# A nanobody against an archaeal IF2/IF5 domain protein

The target was an archaeal translation initiation factor IF2/IF5 domain-containing protein.

Target sequence: MLVIEINDKEYSELLDRAFSKLPTLEAEKSDFVIPTVESMVQGNKTIIRNMAIIADKARRDVSDIARYLSREFGVPTSMEDQRLVLTGKFAQEQLDKEIHKYFETYVICRECHKPDTHLENAGRGMLMLVCEACGARYGLKNY

Starting nanobody, numbered sequentially along the chain: QVQLVESGGGLVQPGRSLRLSCAASGYSISFFTMAWYRQAPGKQRELVASINDEGSTDYADSVKGRFTISRDNGKNTVYLQMNSLKPEDTAVYYCNVLYTPYWGQGTQVTVSS

This is the structural model for those sequences.
């Protein structure tokens, strides 16, 4: 009796081809994506062109995020023609890092990982994050 | 701009182990939360494990105690050690910079007798 043997690599390749022919389930359209910062340096200033989009995605006021950035970078901020302006020269990577930290700390619920949250002032330098999706409530340091 | 390449998948018997790697290029991952997702046929993609820039980890309940995520920022690489594999772990595993559209092409893991 002739037995046909398929090695592990060939078997994996056959499975890969079979799975490639199945309908691909897209990641949910509701998968949350933090916008990439669009910035440029002009002189001794850094301009974020898409701050309104970032704030809208966070469901926060631009002024709240601006205050966070001002504190983290230790520089003044202002709004000019729907653009956020920071005093100083900052690379886009630095801005992306801080925007991601803002979302992961102050926007995205640490319990259910959904962004449907708001902040309440809890006094004494504290904020309360309230998740509208799962009902979690926990304290955060004010910025 | 960011490229993520997964490797280490394959066909294994239940109870065995695999180690997945995700090499990143074009951007430093050292300041970002990195994640492994998986997608089985006919199912939605699910978060399996994540590791933030400070090394703190989080895991789906279905893999806690069996899977370990780790990172080597010097190599710009993230790992998923998968022990005590079960048929239910069969899926394409994807590396992702969490909360970004940057995904690898995936690596197939098949756990079958």
């Amino acid at each position: 009796m002739l037995v046909i043997e398929i090695n592990d690599k060939e078997y994996s390749e056959l499975l890969d081809r079979a799975f490639s022919k199945l309908p691909t389930l897209e990641a949910e359209k509701s998968d949350f994506v933090i916008p990439t910062v669009e910035s440029m340096v002009q002189g001794n200033k850094t301009i974020i062109r898409n701050m309104a989009i970032i704030a809208d995605k966070a469901r926060r006021d631009v002024s709240d995020i601006a205050r966070y950035l001002s504190r983290e970078f230790g520089v003044p901020t202002s709004m000019e023609d729907q653009r956020l302006v920071l005093t100083g020269k900052f690379a886009q990577e630095q801005l992306d890092k801080e925007i991601h930290k803002y979302f992961e700390t102050y926007v995205i619920c640490r319990e259910c990982h959904k962004p449907d949250t708001h902040l309440e002032n809890a006094g004494r330098g504290m904020l309360m994050l309230v998740c509208e999706a799962c009902g979690a409530r926990y304290g955060l340091k004010n910025y | 701009q960011v490229q993520l390449v997964e490797s280490g998948g394959g066909l294994v018997q239940p109870g065995r182990s695999l180690r997945l790697s995700c090499a990143a290029s074009g951007y430093s991952i050292s300041f970002f939360t990195m994640a492994w997702y998986r997608q089985a046929p006919g199912k939605q993609r699910e978060l399996v494990a994540s590791i933030n820039d400070e090394g703190s980890t989080d895991y789906a309940d279905s893999v806690k105690g069996r899977f370990t995520i780790s990172r080597d920022n010097g190599k710009n690489t993230v790992y998923l050690q998968m022990n005590s594999l079960k048929p239910e772990d069969t899926a394409v595993y994807y590396c992702n910079v969490l909360y970004t559209p940057y995904w690898g092409q995936g690596t197939q893991v098949t756990v079958s007798s």

However plausible they look, all structures and binding effects here were computed, not measured.

## Round 1: p.Phe32Ile/p.Thr33Val

What p.Phe32Ile/p.Thr33Val did to predicted binding was weaken it greatly. In the binder's CDR1, Phe32 had rested against target Asp96 and His100, while Thr33 hydrogen-bonded to target Glu104. Valine lacks the hydroxyl for that bond, but either swap could have been responsible. No reliable pose emerged, and the starting design remained the template, our best so far.

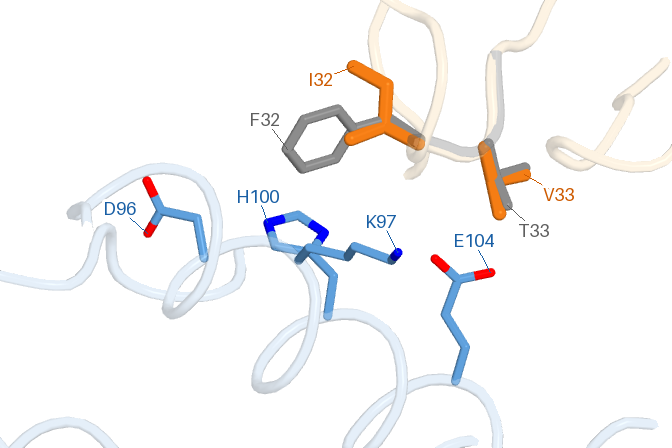
p.Phe32Ile/p.Thr33Val on the earlier pose near target Asp96, His100 and Glu104, with old side chains gray, new ones orange and target residues blue. Dashes in these pictures mark polar contacts in a single prediction; the text counts only contacts that most of the models share.

## Round 2: p.Phe32Ala/p.Leu98Arg

With p.Phe32Ala/p.Leu98Arg, predicted affinity improved. The pose shifted, binder Ala32 lost the ring's contacts, and Arg98 in CDR3 only grazed target His100, as leucine had. These contacts did not explain the gain. This variant became the template.

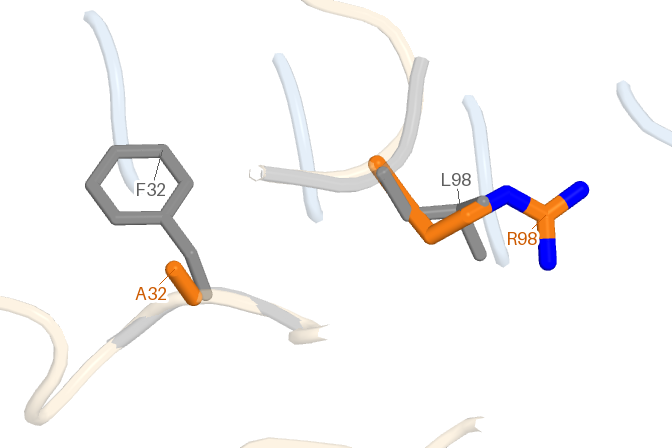
p.Phe32Ala/p.Leu98Arg, with the old binder laid onto the new pose.

## Round 3: p.Tyr99Val/p.Thr100Asn

The pair p.Tyr99Val/p.Thr100Asn probably bound far more loosely than the template, and was dropped. In CDR3, binder Tyr99 had nestled against target Phe32, Ile34, Glu104 and Ile108, with a backbone-to-backbone hydrogen bond to Ile34. Binder Thr100 had only brushed target Val33 and His100. Valine may have been too small for that largely hydrophobic patch, though no dependable pose showed it.

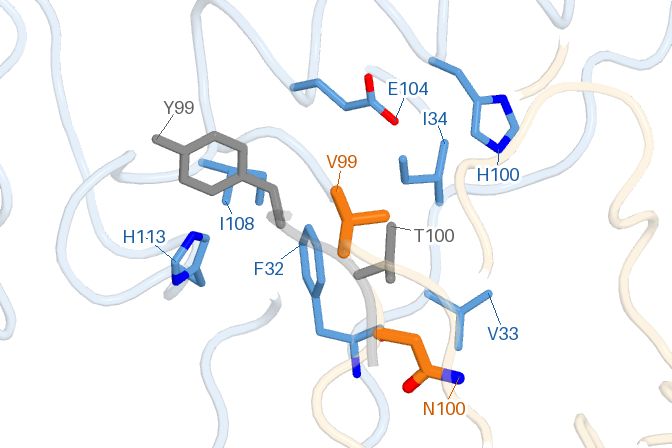
p.Tyr99Val/p.Thr100Asn near target Phe32, Val33, Ile34 and Ile108.

## Round 4: p.Thr100Tyr

Against the template, p.Thr100Tyr likely lost on binding by a wide margin. The model could not place this variant with confidence, and it was set aside. Binder Thr100 hardly met the target, so its value may have lain in shaping the loop, where a small, branched side chain can favor an extended backbone.

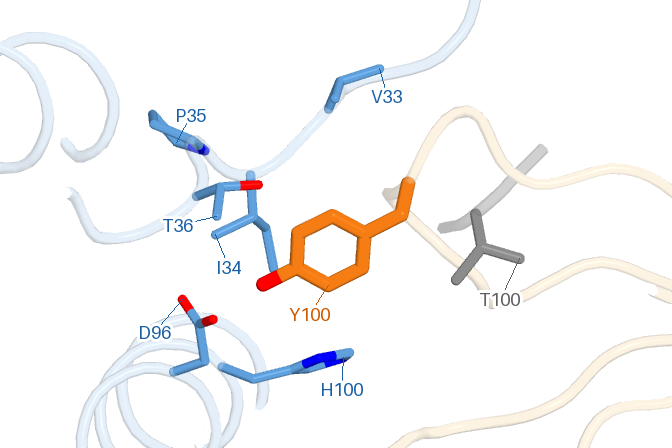
p.Thr100Tyr near target Val33, Ile34, Asp96 and His100.

## Round 5: p.Tyr99Lys/p.Thr100His

Due to p.Tyr99Lys/p.Thr100His, the modelled interaction was badly undermined. Lysine brought a charge where binder Tyr99 had covered target Ile34 and Ile108, and histidine put a ring in place of the small Thr100. Either could have hurt. No trustworthy pose resulted, and the template stood.

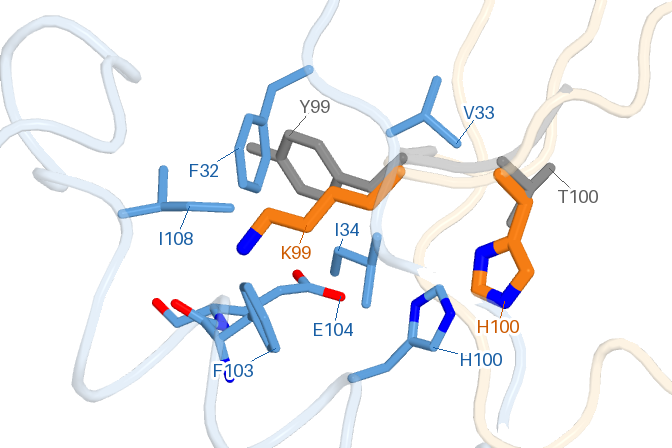
p.Tyr99Lys/p.Thr100His on the earlier pose near target Ile34, Glu104 and Ile108.

## Round 6: p.Thr100Pro/p.Tyr102Gly

According to the prediction, p.Thr100Pro/p.Tyr102Gly made the binder much worse at holding the target. Binder Tyr102 had made no lasting target contact, and Thr100 very little. Proline restricts a backbone and glycine loosens it, so CDR3 may have lost its shape. The pose was uncertain, and neither swap was kept.

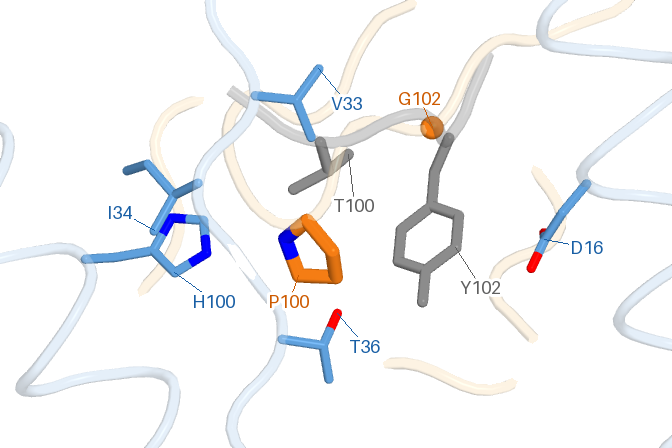
p.Thr100Pro/p.Tyr102Gly on the earlier pose near target Val33, Ile34 and His100.

## Round 7: p.Ser28Gln/p.Thr100Asn

The predicted effect of p.Ser28Gln/p.Thr100Asn was much weaker binding. Binder Ser28, in CDR1, had no stable contact to lose, and the variant had no convincing pose. Suspicion again fell on replacing binder Thr100, although glutamine could not be cleared. The template stayed.

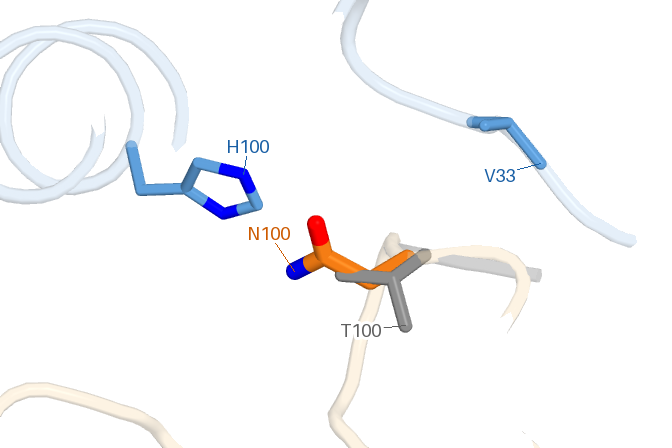
p.Thr100Asn on the earlier pose near target Val33 and His100.

## Round 8: p.Tyr99Met/p.Thr100Leu

With p.Tyr99Met/p.Thr100Leu, computed affinity worsened sharply. Both new side chains were hydrophobic, yet the binder found no reliable pose. Methionine lacks the flat ring that binder Tyr99 had laid against target Ile34 and Ile108, but replacing Thr100 might have sufficed for the loss. We kept neither.

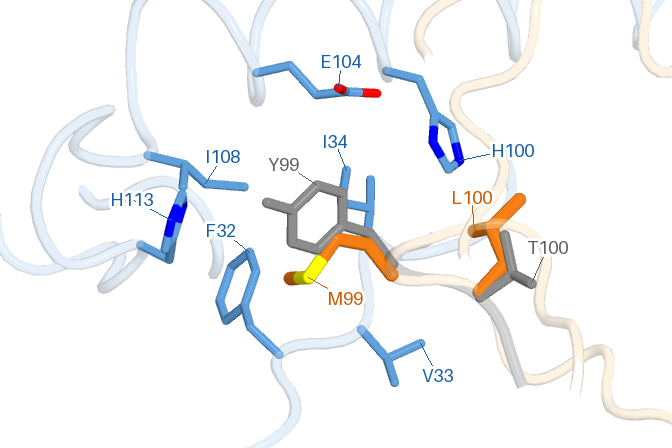
p.Tyr99Met/p.Thr100Leu on the earlier pose near target Phe32, Ile34 and Ile108.

## Round 9: p.Ala32Phe

The reversal p.Ala32Phe was probably indistinguishable from the template in binding. The restored ring leaned on target His100 in a shifted pose, without clear benefit, so the binder kept Ala32. This suggested that Arg98 had supplied the gain in round 2.

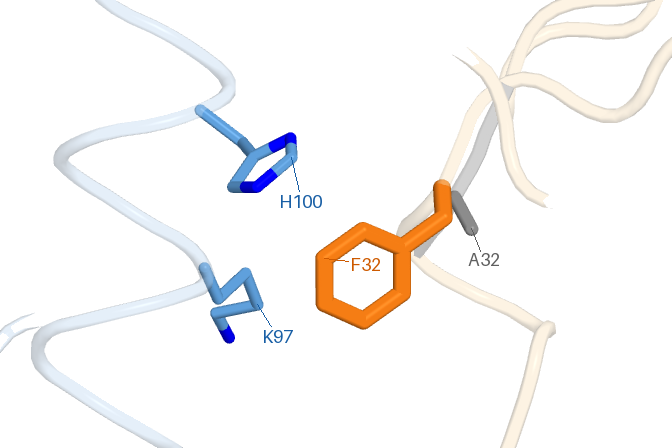
p.Ala32Phe near target Lys97 and His100, with the old binder laid onto the new pose.

## Round 10: p.Phe31Glu/p.Tyr102Arg

Against the template, p.Phe31Glu/p.Tyr102Arg likely lost on binding. Binder Phe31, in CDR1, had lain against target Lys97, whereas glutamate held no contact despite its complementary charge. Binder Arg102 formed a salt bridge with target Asp56, but in a different pose, which apparently did not make up for the original fit. The pair was discarded.

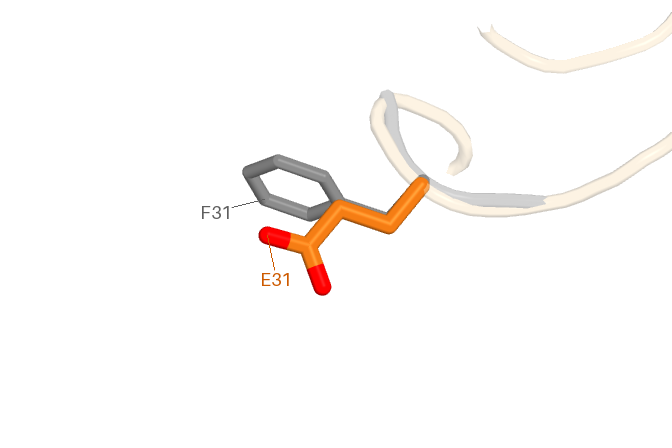
p.Phe31Glu, with the old binder laid onto the new pose.

## Round 11: p.Tyr99Leu/p.Tyr102Ala

Due to p.Tyr99Leu/p.Tyr102Ala, the predicted interaction was severely weakened. No credible pose remained, and the template was unchanged. Binder Thr100 was intact this time, which pointed toward the loss of Tyr99 and its packing around target Ile34. Still, binder Tyr102 might have supported the loop without touching the target.

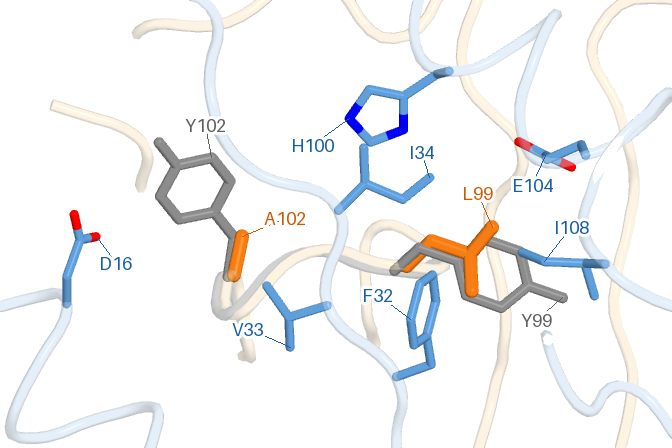
p.Tyr99Leu/p.Tyr102Ala on the earlier pose near target Phe32, Ile34 and Ile108.

## Round 12: p.Ser28Arg/p.Ala32Phe

According to the prediction, p.Ser28Arg/p.Ala32Phe made the binder better at holding the target. Two idle CDR1 positions now engaged a target helix. Arg28 packed against its Glu93 and formed a salt bridge, while Phe32 met its Asp96, Lys97 and His100. As the pose shifted, binder Phe31 also reached Glu93. Phenylalanine alone had tied in round 9, so arginine probably made the difference, perhaps with the ring's help. This became the template.

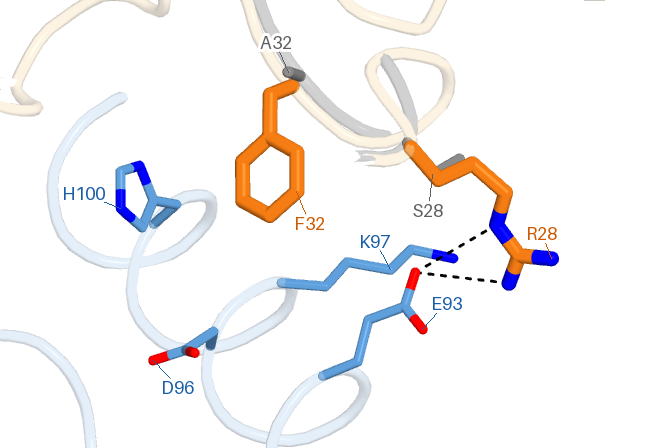
p.Ser28Arg/p.Ala32Phe near target Glu93, Asp96, Lys97 and His100.

## Round 13: p.Glu54Tyr/p.Tyr99Asn

What p.Glu54Tyr/p.Tyr99Asn did to modelled binding was weaken it drastically. Binder Glu54, in CDR2, had skimmed target Lys101, and tyrosine removed that opposite charge. Small, polar asparagine also seemed ill suited to the hydrophobic patch under binder Tyr99. The pose was unresolved, and neither swap went forward.

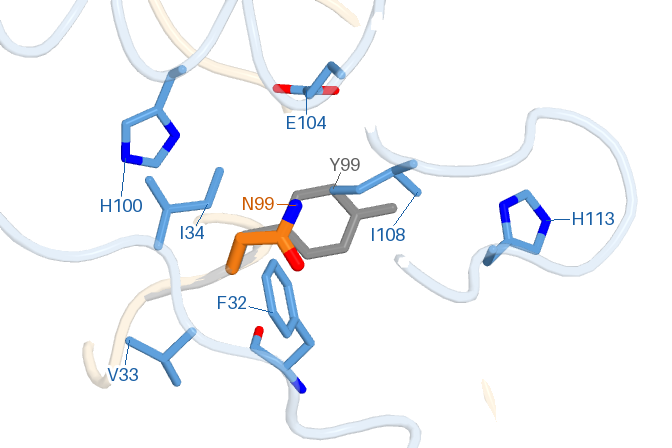
p.Tyr99Asn on the earlier pose near target Phe32, Ile34 and Ile108.

## Round 14: p.Phe32Tyr

With p.Phe32Tyr, predicted affinity improved. Binder Phe32 had packed against target Asp96, Lys97 and His100. In a shifted pose, tyrosine kept the His100 contact and hydrogen-bonded to Asp96. Its hydroxyl plausibly suited that carboxylate better than a bare ring did. We carried it forward as the template.

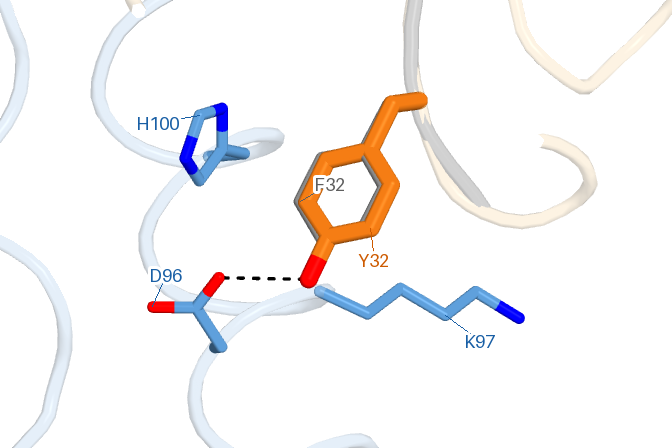
p.Phe32Tyr near target Asp96, Lys97 and His100, with the old binder laid onto the new pose.

## Round 15: p.Thr100Tyr

On this template, p.Thr100Tyr probably bound far more loosely. Where threonine had brushed target Val33 and His100, tyrosine pressed against Ile34 and His100, and binder Arg98 settled on target His113. The added contacts did not explain the loss, though the shifted pose hinted that the ring disturbed the fit. Threonine stayed.

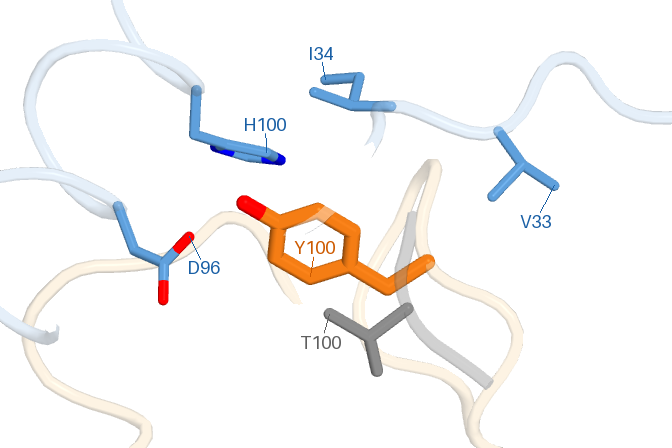
p.Thr100Tyr near target Val33, Ile34, Asp96 and His100.

## Round 16: p.Arg98Leu/p.Thr100Tyr

Against the template, p.Arg98Leu/p.Thr100Tyr likely lost heavily on binding. Binder Arg98 had lightly touched target His100 and His113, and the variant could not be placed reliably. Tyrosine alone had already been costly, so this said little about leucine. Both swaps were dropped.

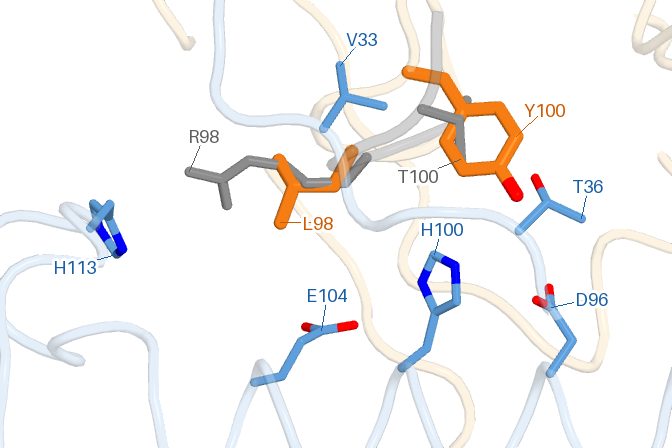
p.Arg98Leu/p.Thr100Tyr on the earlier pose near target Val33, His100 and His113.

## Round 17: p.Arg98Leu

Due to p.Arg98Leu alone, the computed interaction was greatly undermined. Leucine still grazed target His100 but no longer His113, and in the shifted pose binder Phe31 lost target Glu93. Arginine's own contacts were faint, so it may have helped indirectly, by seating the loops. It remained in the template.

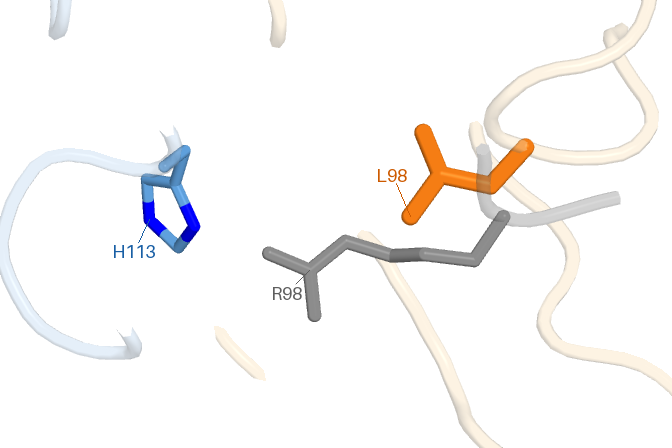
p.Arg98Leu near target His113.

## Round 18: p.Tyr27Thr/p.Arg98Met

According to the prediction, p.Tyr27Thr/p.Arg98Met left the binder about as good at holding the target. The pose shifted, and binder position 27 in CDR1 traded a faint contact with target Asp96 for one with Glu93. Met98, like leucine, only grazed target His100. A long, unbranched side chain may therefore have mattered more than charge, unless Thr27 offset a loss. The template was retained.

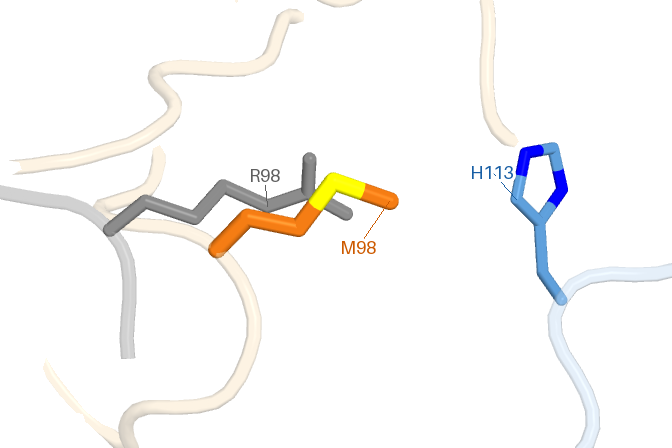
p.Arg98Met near target His113.

## The resulting design

The best design came from round 14 and carried p.Ser28Arg/p.Phe32Tyr/p.Leu98Arg. It was predicted to bind far better than the start, with a confidently modelled interface.

Its sequence: QVQLVESGGGLVQPGRSLRLSCAASGYRISFYTMAWYRQAPGKQRELVASINDEGSTDYADSVKGRFTISRDNGKNTVYLQMNSLKPEDTAVYYCNVRYTPYWGQGTQVTVSS

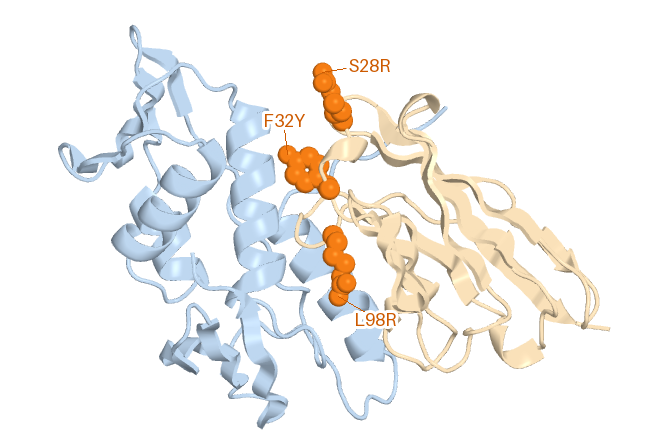
The final complex, with the target pale blue, the binder pale orange and side chains that differ from the start as orange spheres.

## What this target wants

Along the target's helical face, the predictions favored complementary charges and hydrogen bonds alongside aromatic packing. Binder Arg28 paired with target Glu93, Phe31 covered Glu93 and Lys97, Tyr32 bonded to Asp96 while resting on His100, and Thr33 bonded to Glu104. The binder's acidic Asp53 and Glu54 formed salt bridges with target Lys101. In the framework, Tyr37 hydrogen-bonded to target Asp31 and Gln44 packed against target Glu26.

In CDR3, the predictions favored a long side chain at 98, with arginine best supported, a small threonine at 100, and tyrosine at 99. That tyrosine covered target Phe32, Ile34, Glu104 and Ile108 and bonded to the Ile34 backbone. Every variant replacing it fared far worse, though it was never swapped alone.

The predictions argued against leucine at binder position 98, against replacing Thr100, most clearly with tyrosine, and against valuing new contacts without checking the pose that came with them.